A protein surface that mixes greasy side chains with exposed backbone and charged groups poses a chemical problem: a binder has to cover the nonpolar parts without leaving polar atoms cut off from water and unpaired. The site here, on the eukaryotic small ribosomal subunit protein uS8A, spreads that mixture across strands, loops and helices.

The target sequence is: MTRSSVLADALNAINNAEKTGKRQVLIRPSSKVIIKFLQVMQKHGYIGEFEYIDDHRSGKIVVQLNGRLNKCGVISPRFNVKIGDIEKWTANLLPARQFGYVILTTSAGIMDHEEARRKHVSGKILGFVY

The starting design is a helical minibinder of 92 residues: GDDDDDSKARKAAYDFLIDLAEEIVARADEVEDANSLRNQAIAAFILAGAAIPKLIEKAREFIEEVEELENLEGIVAAIERFIEFLKEEQAQ

A model of the two together, with the target as the first chain:
């Protein structure tokens, strides 16, 4: 399926912009999946603010870069993970000690592995950021 | 008791990580290119540090290693070494 390539292209553009020291990057087209992924990255400080621009087509997103992103990527093919029981074996994990995040697509939506753990949901690995 | 529950949780965490890494190796011929496999490996290494905090430094080492590898064979070998490391840690 070629639809996952839109997310991969967006994340590659972000990686390349960060690697070359740019302070922002334009993402086109936008999608709900891309926006959800960016929300996870922003939540954890890997990128700055981002803004959706309605161009009355597929949309665009301008992302502010802050130099804190090492890499983000898409997982293809996807793997099922039983994240729902992670709380039992990661309950004492402190956020300040967390190294990177895995983003999942679950029945409750797209979220990072910490949120999936708290909500006791499982799903497929969509991507990562570190 | 609580110690017994921690031991079961620890075993389950290692089992989960080993199963995931073994599945990635078993399906390595299904990936499009070395970058696809590298990304799968990185996800597994991130989850290792999340599941078992004492593994964070080792997981970072494996991430750095796969970022330098250019071909599927090398990345598979790195994942296989990670699996062996997990099995050794689990046995302790």
């Amino acid at each position: 399926m070629t639809r996952s390539s839109v997310l991969a292209d967006a994340l590659n553009a972000i990686n390349n912009a960060e690697k070359t020291g740019k302070r922002q990057v334009l993402i086109r087209p936008s999608s709900k999946v891309i926006i959800k992924f960016l929300q996870v990255m922003q939540k954890h400080g890997y990128i700055g603010e981002f803004e959706y621009i309605d161009d009355h087509r597929s949309g665009k997103i301008v992302v502010q870069l802050n130099g804190r992103l090492n890499k983000c990527g898409v997982i293809s093919p996807r793997f099922n993970v039983k994240i729902g029981d992670i709380e039992k074996w990661t309950a004492n994990l402190l956020p300040a000690r967390q190294f990177g995040y895995v983003i999942l697509t679950t029945s409750a939506g797209i979220m990072d592995h910490e949120e999936a753990r708290r909500k006791h949901v499982s799903g497929k690995i969509l991507g990562f950021v570190y | 008791g609580d110690d017994d529950d921690d031991s079961k949780a620890r075993k389950a965490a290692y089992d989960f990580l080993i199963d995931l890494a073994e599945e990635i190796v078993a399906r390595a011929d299904e990936v499009e290119d070395a970058n696809s496999l590298r990304n799968q490996a990185i996800a597994a290494f991130i989850l290792a540090g999340a599941a078992i905090p004492k593994l964070i430094e080792k997981a970072r080492e494996f991430i750095e290693e796969v970022e330098e590898l250019e071909n599927l064979e090398g990345i598979v070998a790195a994942i296989e070494r990670f699996i062996e490391f997990l099995k050794e840690e689990q046995a302790q």

Every structure here is predicted, and every verdict on binding is computed from those models rather than measured. Each mutant is made from, and compared with, the best design so far, called the parent sequence.

What comes of changing alanine 51 to leucine? In the binder's second helix, this alanine rests against target Trp89.

Result: The mutant is superior by the score and becomes the parent sequence. Leu51 reaches target Ile83 and Arg117, probably filling space that a methyl group cannot. Elsewhere, binder Asp6 gains a hydrogen bond to target Thr90.

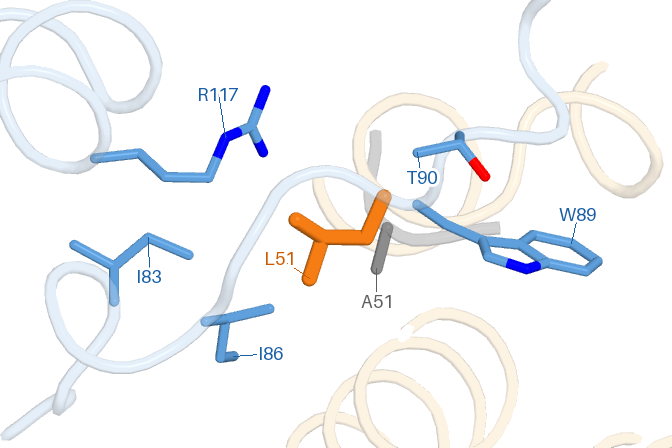
Alanine 51 to leucine, with the old side chain in gray, the new one in orange, and target residues including Ile83, Trp89 and Arg117 in blue. Dashes in these pictures mark polar contacts in a single prediction; the text counts only contacts that most of the models share.

What about phenylalanine 16 to alanine, with alanine 59 to threonine? Binder Phe16, in the first helix, lies against target Val81, Ile83 and Ile86, while Ala59, in the third, grazes target Phe99.

Result: The modelled interaction gets much weaker. Ala16 keeps only target Ile86, and Thr59 has no consistent partner. Removing the ring likely leaves a hydrophobic gap, though the two changes are not separated.

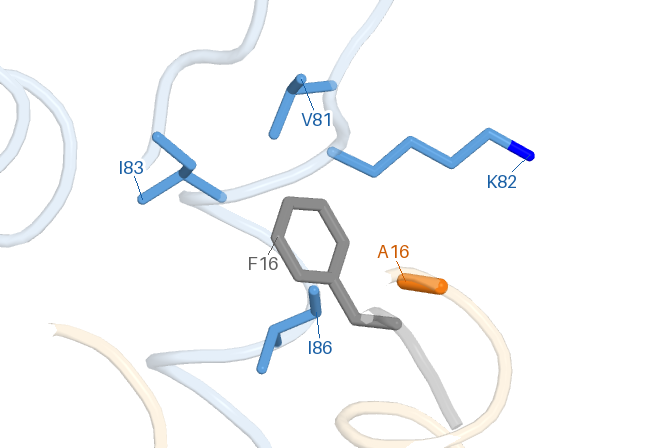
Phenylalanine 16 to alanine, beside target Val81, Ile83 and Ile86.

How does the binder fare with phenylalanine 16 to glycine and leucine 47 to glutamine? The ring covers the patch around target Ile83, and the leucine, in the second helix, meets target Val102 and His113.

Result: This pair is computed to be highly unfavorable. The binder cannot be placed reliably, so there are no new contacts to read. Plausibly two nonpolar patches lose their cover, and glycine may also loosen the helix.

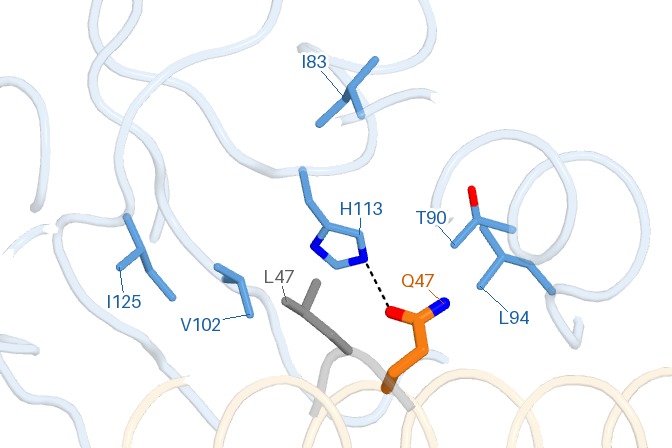
Leucine 47 to glutamine, near target Val102 and His113.

What happens on changing isoleucine 24 to tryptophan and glutamine 40 to glutamate? Both touch target Phe79, from the first and second helices respectively, and Gln40 also hydrogen-bonds to the backbone of target Ser76 and Pro77.

Result: The mutant is far inferior by the score. Both new residues still meet Phe79, but the binder shifts and those hydrogen bonds vanish. Glutamate cannot donate to a backbone carbonyl as an amide can, and tryptophan may crowd the loop.

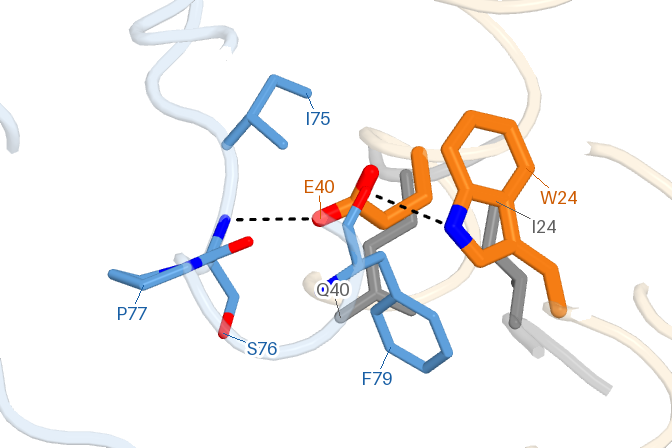
Glutamine 40 to glutamate and isoleucine 24 to tryptophan, by target Ser76, Pro77 and Phe79.

What of arginine 27 to glutamine with glutamine 40 to tryptophan? Binder Arg27, in the first helix, leans on target Phe79, in the loop to which binder Gln40 hydrogen-bonds.

Result: The modelled interaction weakens sharply. Gln27 keeps target Phe79 and Trp40 meets target Ile75 and Phe79, but the backbone bonds go and the binder moves. The indole may be too bulky to fit beside this loop.

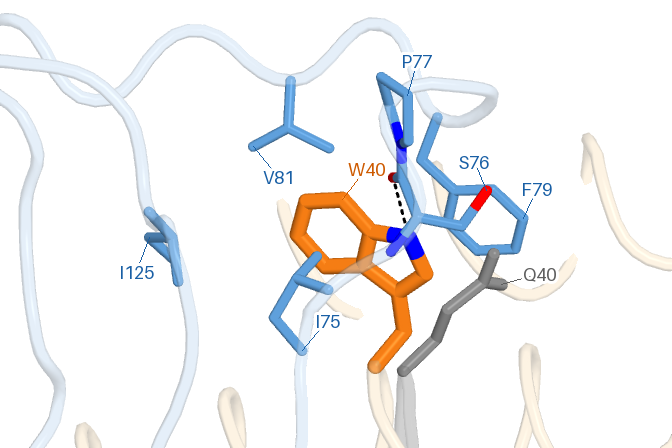
Glutamine 40 to tryptophan, with target Ile75, Ser76, Pro77 and Phe79.

What follows from phenylalanine 45 to tyrosine and isoleucine 46 to glycine? In the second helix, Phe45 has no regular target contact, whereas Ile46 nestles among target Phe99, Gly100, Tyr101, Val102, Phe128 and Tyr130.

Result: The changes are computed to be very unfavorable, and no dependable complex emerges. The likelier cause is glycine, which removes a well-surrounded side chain and suits helices poorly.

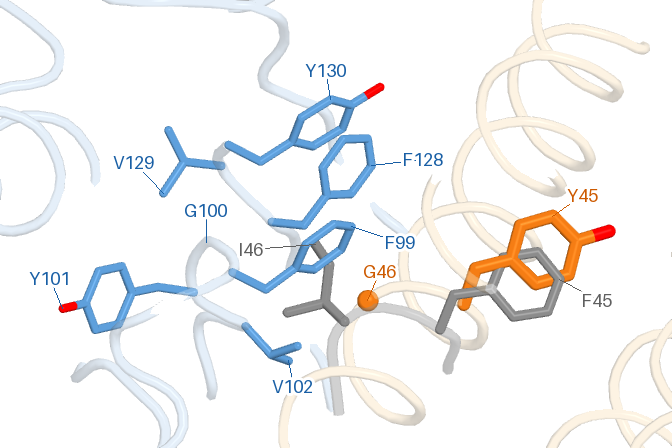
Isoleucine 46 to glycine and phenylalanine 45 to tyrosine, with target Tyr101, Val102, Phe128 and Tyr130.

How do leucine 20 to arginine and leucine 51 to tyrosine play out? Binder Leu20, in the first helix, contacts target Phe79 and Ile125, and binder Leu51 contacts target Ile83 and Arg117.

Result: By the score, the mutant is greatly inferior, and its position on the target is uncertain. A charge in a nonpolar spot or an oversized ring could each be responsible.

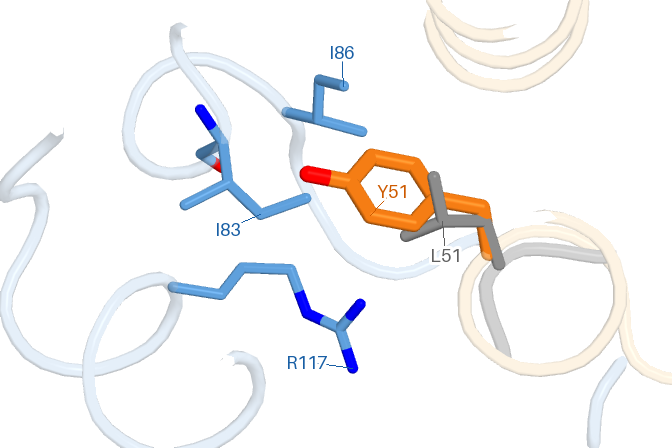
Leucine 51 to tyrosine, overlaid on the parent's pose near target Ile83, Ile86 and Arg117.

What do serine 36 to asparagine and isoleucine 42 to methionine do? Both lie in the second helix, where the serine brushes target Ser76 and the isoleucine sits on target Phe128 and Tyr130.

Result: The modelled interaction gets stronger, and both changes are carried forward. Their own contacts stay much the same and do not explain the gain, though flexible methionine may fit the rings better. Elsewhere, binder Ala9 and Ala13 meet target Trp89, and the backbone of binder Leu51 hydrogen-bonds to target Asn92, while binder Gln40 loses its bond to target Pro77.

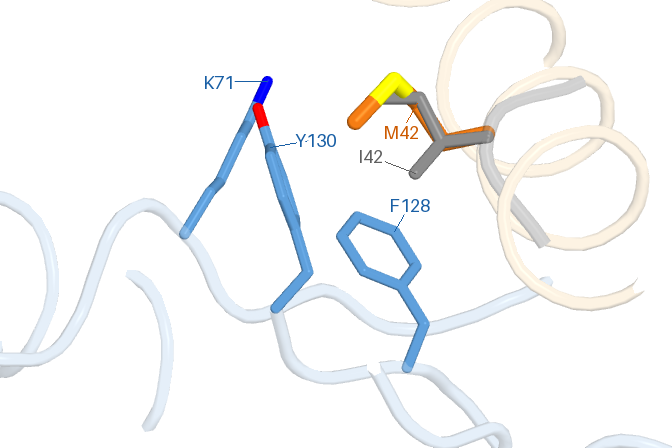
Isoleucine 42 to methionine, beside target Lys71, Phe128 and Tyr130.

What is the effect of aspartate 6 to serine? Early in the first helix, Asp6 touches target Trp89 and hydrogen-bonds to both the side chain and backbone of target Thr90.

Result: This single change is computed to be strongly unfavorable. Ser6 only skims Trp89, and both bonds are gone. Serine is probably too short to stand in for the carboxylate.

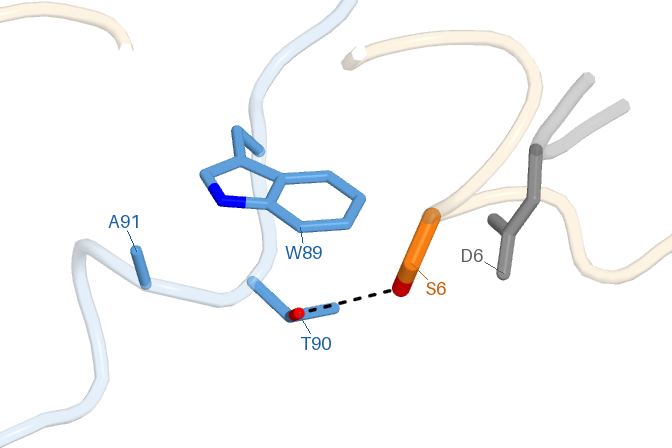
Aspartate 6 to serine, next to target Trp89 and Thr90.

What about arginine 10 to valine with asparagine 39 to lysine? Arg10, in the first helix, lies on target Trp89. Asn39, in the second, touches target Phe128 and hydrogen-bonds to the backbone of target Val74.

Result: The score rates this mutant far inferior. Lys39 keeps those contacts and adds target Ile75, while Val10 meets target Leu93 instead of Trp89. Binder Asp6 also loses its bonds to target Thr90, so the cost may arise around the first helix.

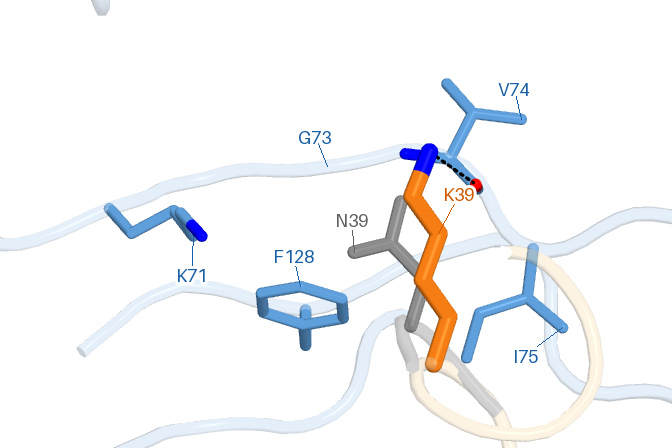
Asparagine 39 to lysine, with target Val74, Ile75 and Phe128.

How does aspartate 6 to phenylalanine fare alongside glycine 49 to valine? The aspartate bonds to target Thr90, and the glycine, in the second helix, is just within reach of target Phe99.

Result: The modelled interaction becomes much weaker. Phe6 finds target Leu93 and Val49 settles against target Phe99, but these nonpolar contacts apparently do not repay the lost hydrogen bonds.

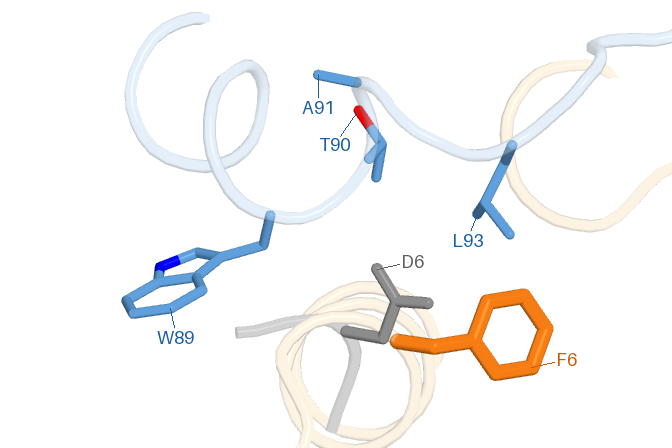
Aspartate 6 to phenylalanine, near target Trp89, Thr90 and Leu93.

And aspartate 6 to arginine? This reverses the charge on the binder's partner for target Trp89 and Thr90.

Result: The mutant is inferior by the score. Arg6 makes only glancing contact with target Trp89 and Leu93, again suggesting that the Thr90 bonds matter. The contacts do not show why arginine costs less than serine.

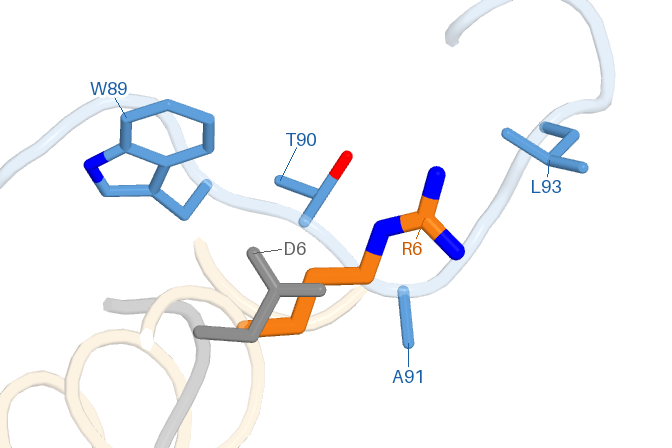
Aspartate 6 to arginine, with target Trp89, Thr90 and Leu93.

What does phenylalanine 16 to tyrosine do? It adds a hydroxyl to the ring that covers target Val81, Ile83 and Ile86.

Result: The change is computed to be highly unfavorable. Tyr16 touches target Val81 and Lys82 but leaves both isoleucines, and binder Asp6 loses its bonds to target Thr90. The ring probably moves to avoid burying its hydroxyl.

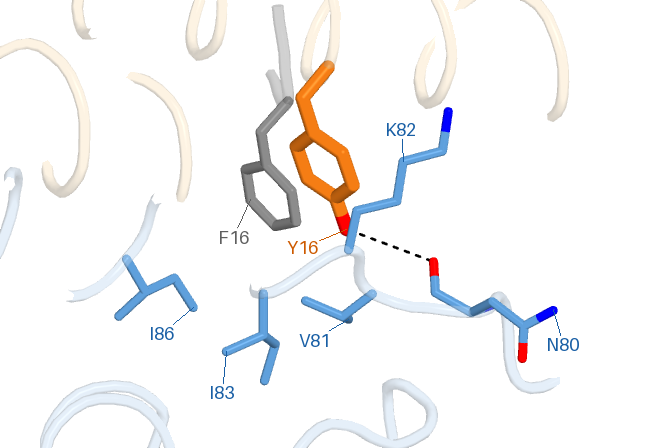
Phenylalanine 16 to tyrosine, among target Val81, Lys82, Ile83 and Ile86.

What comes of isoleucine 46 to valine? In the current parent sequence, this isoleucine contacts target Gly100, Tyr101, Phe128 and Tyr130.

Result: The modelled interaction weakens greatly. Val46 trades target Phe128 for Phe99, and the distant bonds from binder Asp6 disappear. Isoleucine's extra carbon may help set how the whole binder sits.

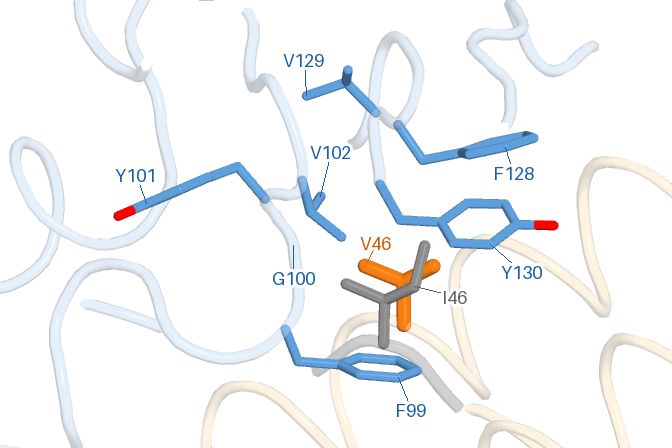
Isoleucine 46 to valine, by target Phe99, Tyr101, Phe128 and Tyr130.

How about alanine 13 to glutamate with glutamate 67 to leucine? Ala13, in the first helix, sits against target Trp89, while Glu67, in the third, lightly touches target Lys71 and Tyr130.

Result: The pair is far inferior by the score. Leu67 stays marginal, Glu13 hardly meets target Trp89, and binder Asp6 loses its hydrogen bonds. Glutamate may be too large and polar beside the indole, though removing a negative charge near Lys71 could contribute.

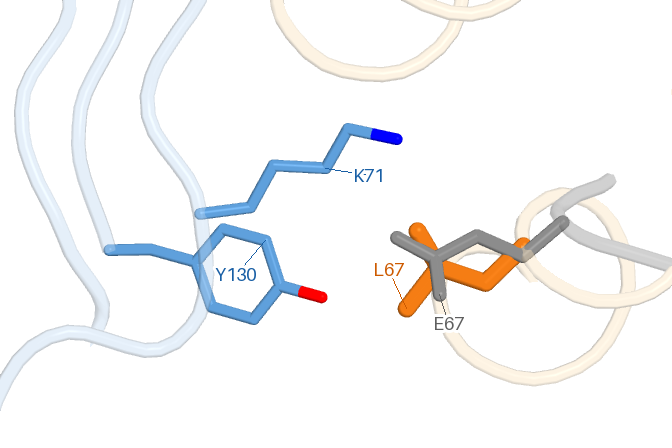
Glutamate 67 to leucine, near target Lys71 and Tyr130.

What happens with glutamine 40 to asparagine and isoleucine 56 to arginine? Binder Gln40 now contacts only target Phe79, and Ile56, in the third helix, rests on target Phe99.

Result: The combination is computed to be favorable and becomes the parent sequence. Both residues keep their aromatic neighbors and add hydrogen bonds to the target backbone, Asn40 to Ser76 and Arg56 to Arg97. Either bond may account for the gain, which comes despite the two arginines' like charges lying close.

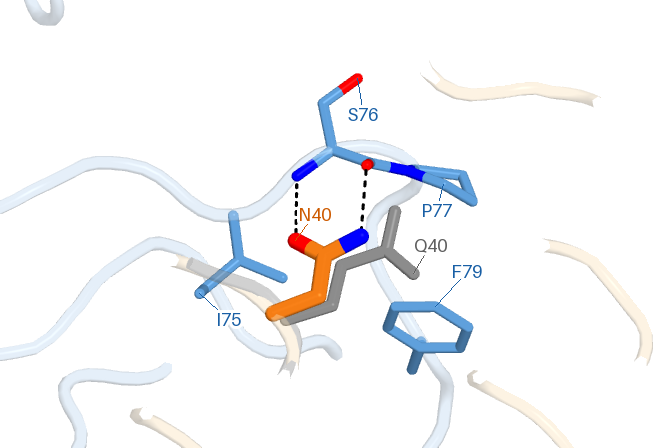
Glutamine 40 to asparagine, beside target Ser76, Pro77 and Phe79.

What of leucine 47 to arginine with arginine 56 to lysine? The leucine covers target Val102 and His113, while binder Arg56 engages target Arg97 and Phe99.

Result: The mutant is greatly inferior by the score, with no trustworthy placement on the target. Burying a charge at position 47 is the likelier reason, although lysine may also forfeit the backbone bond.

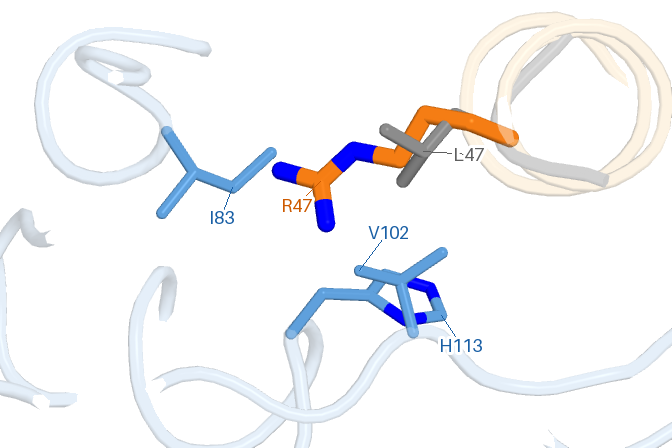
Leucine 47 to arginine, overlaid on the parent's pose near target Ile83, Val102 and His113.

The best design overall carries serine 36 to asparagine, glutamine 40 to asparagine, isoleucine 42 to methionine, alanine 51 to leucine and isoleucine 56 to arginine. It is far superior to the start by the score, and its interface is predicted with confidence.

Its sequence is: GDDDDDSKARKAAYDFLIDLAEEIVARADEVEDANNLRNNAMAAFILAGALIPKLREKAREFIEEVEELENLEGIVAAIERFIEFLKEEQAQ

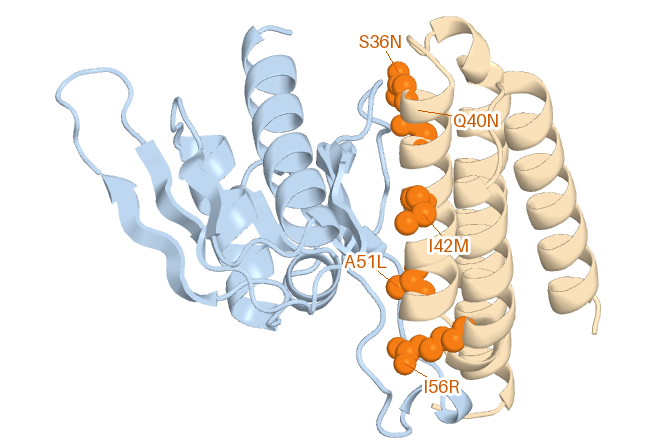
The final complex, with the target in pale blue, the binder in pale orange, and side chains that differ from the start as orange spheres.

For this target, the predictions favor a closely fitted nonpolar center. The binder does best with phenylalanine at 16, against target Val81, Ile83 and Ile86, and isoleucine at 46, against target Tyr101, Phe128 and Tyr130. Even tyrosine and valine, respectively, are poor substitutes. Leucine is preferred to alanine at 51. Leucines at 20 and 47, methionine at 42, and binder Arg10 and Ala13 against target Trp89 also look useful, though that evidence comes from paired changes.

Around this center, the predictions favor hydrogen bonds, especially to the target's backbone. The clearest case is binder Asp6 with target Thr90. Binder Asn36 and Asn40 at target Ser76, and binder Arg56 at target Arg97, fit the pattern, although none is tested alone. The models argue against glycine or added charge in the nonpolar center, against an acid or a bulky ring at binder position 40, and against changes that pull binder Asp6 away from its partner.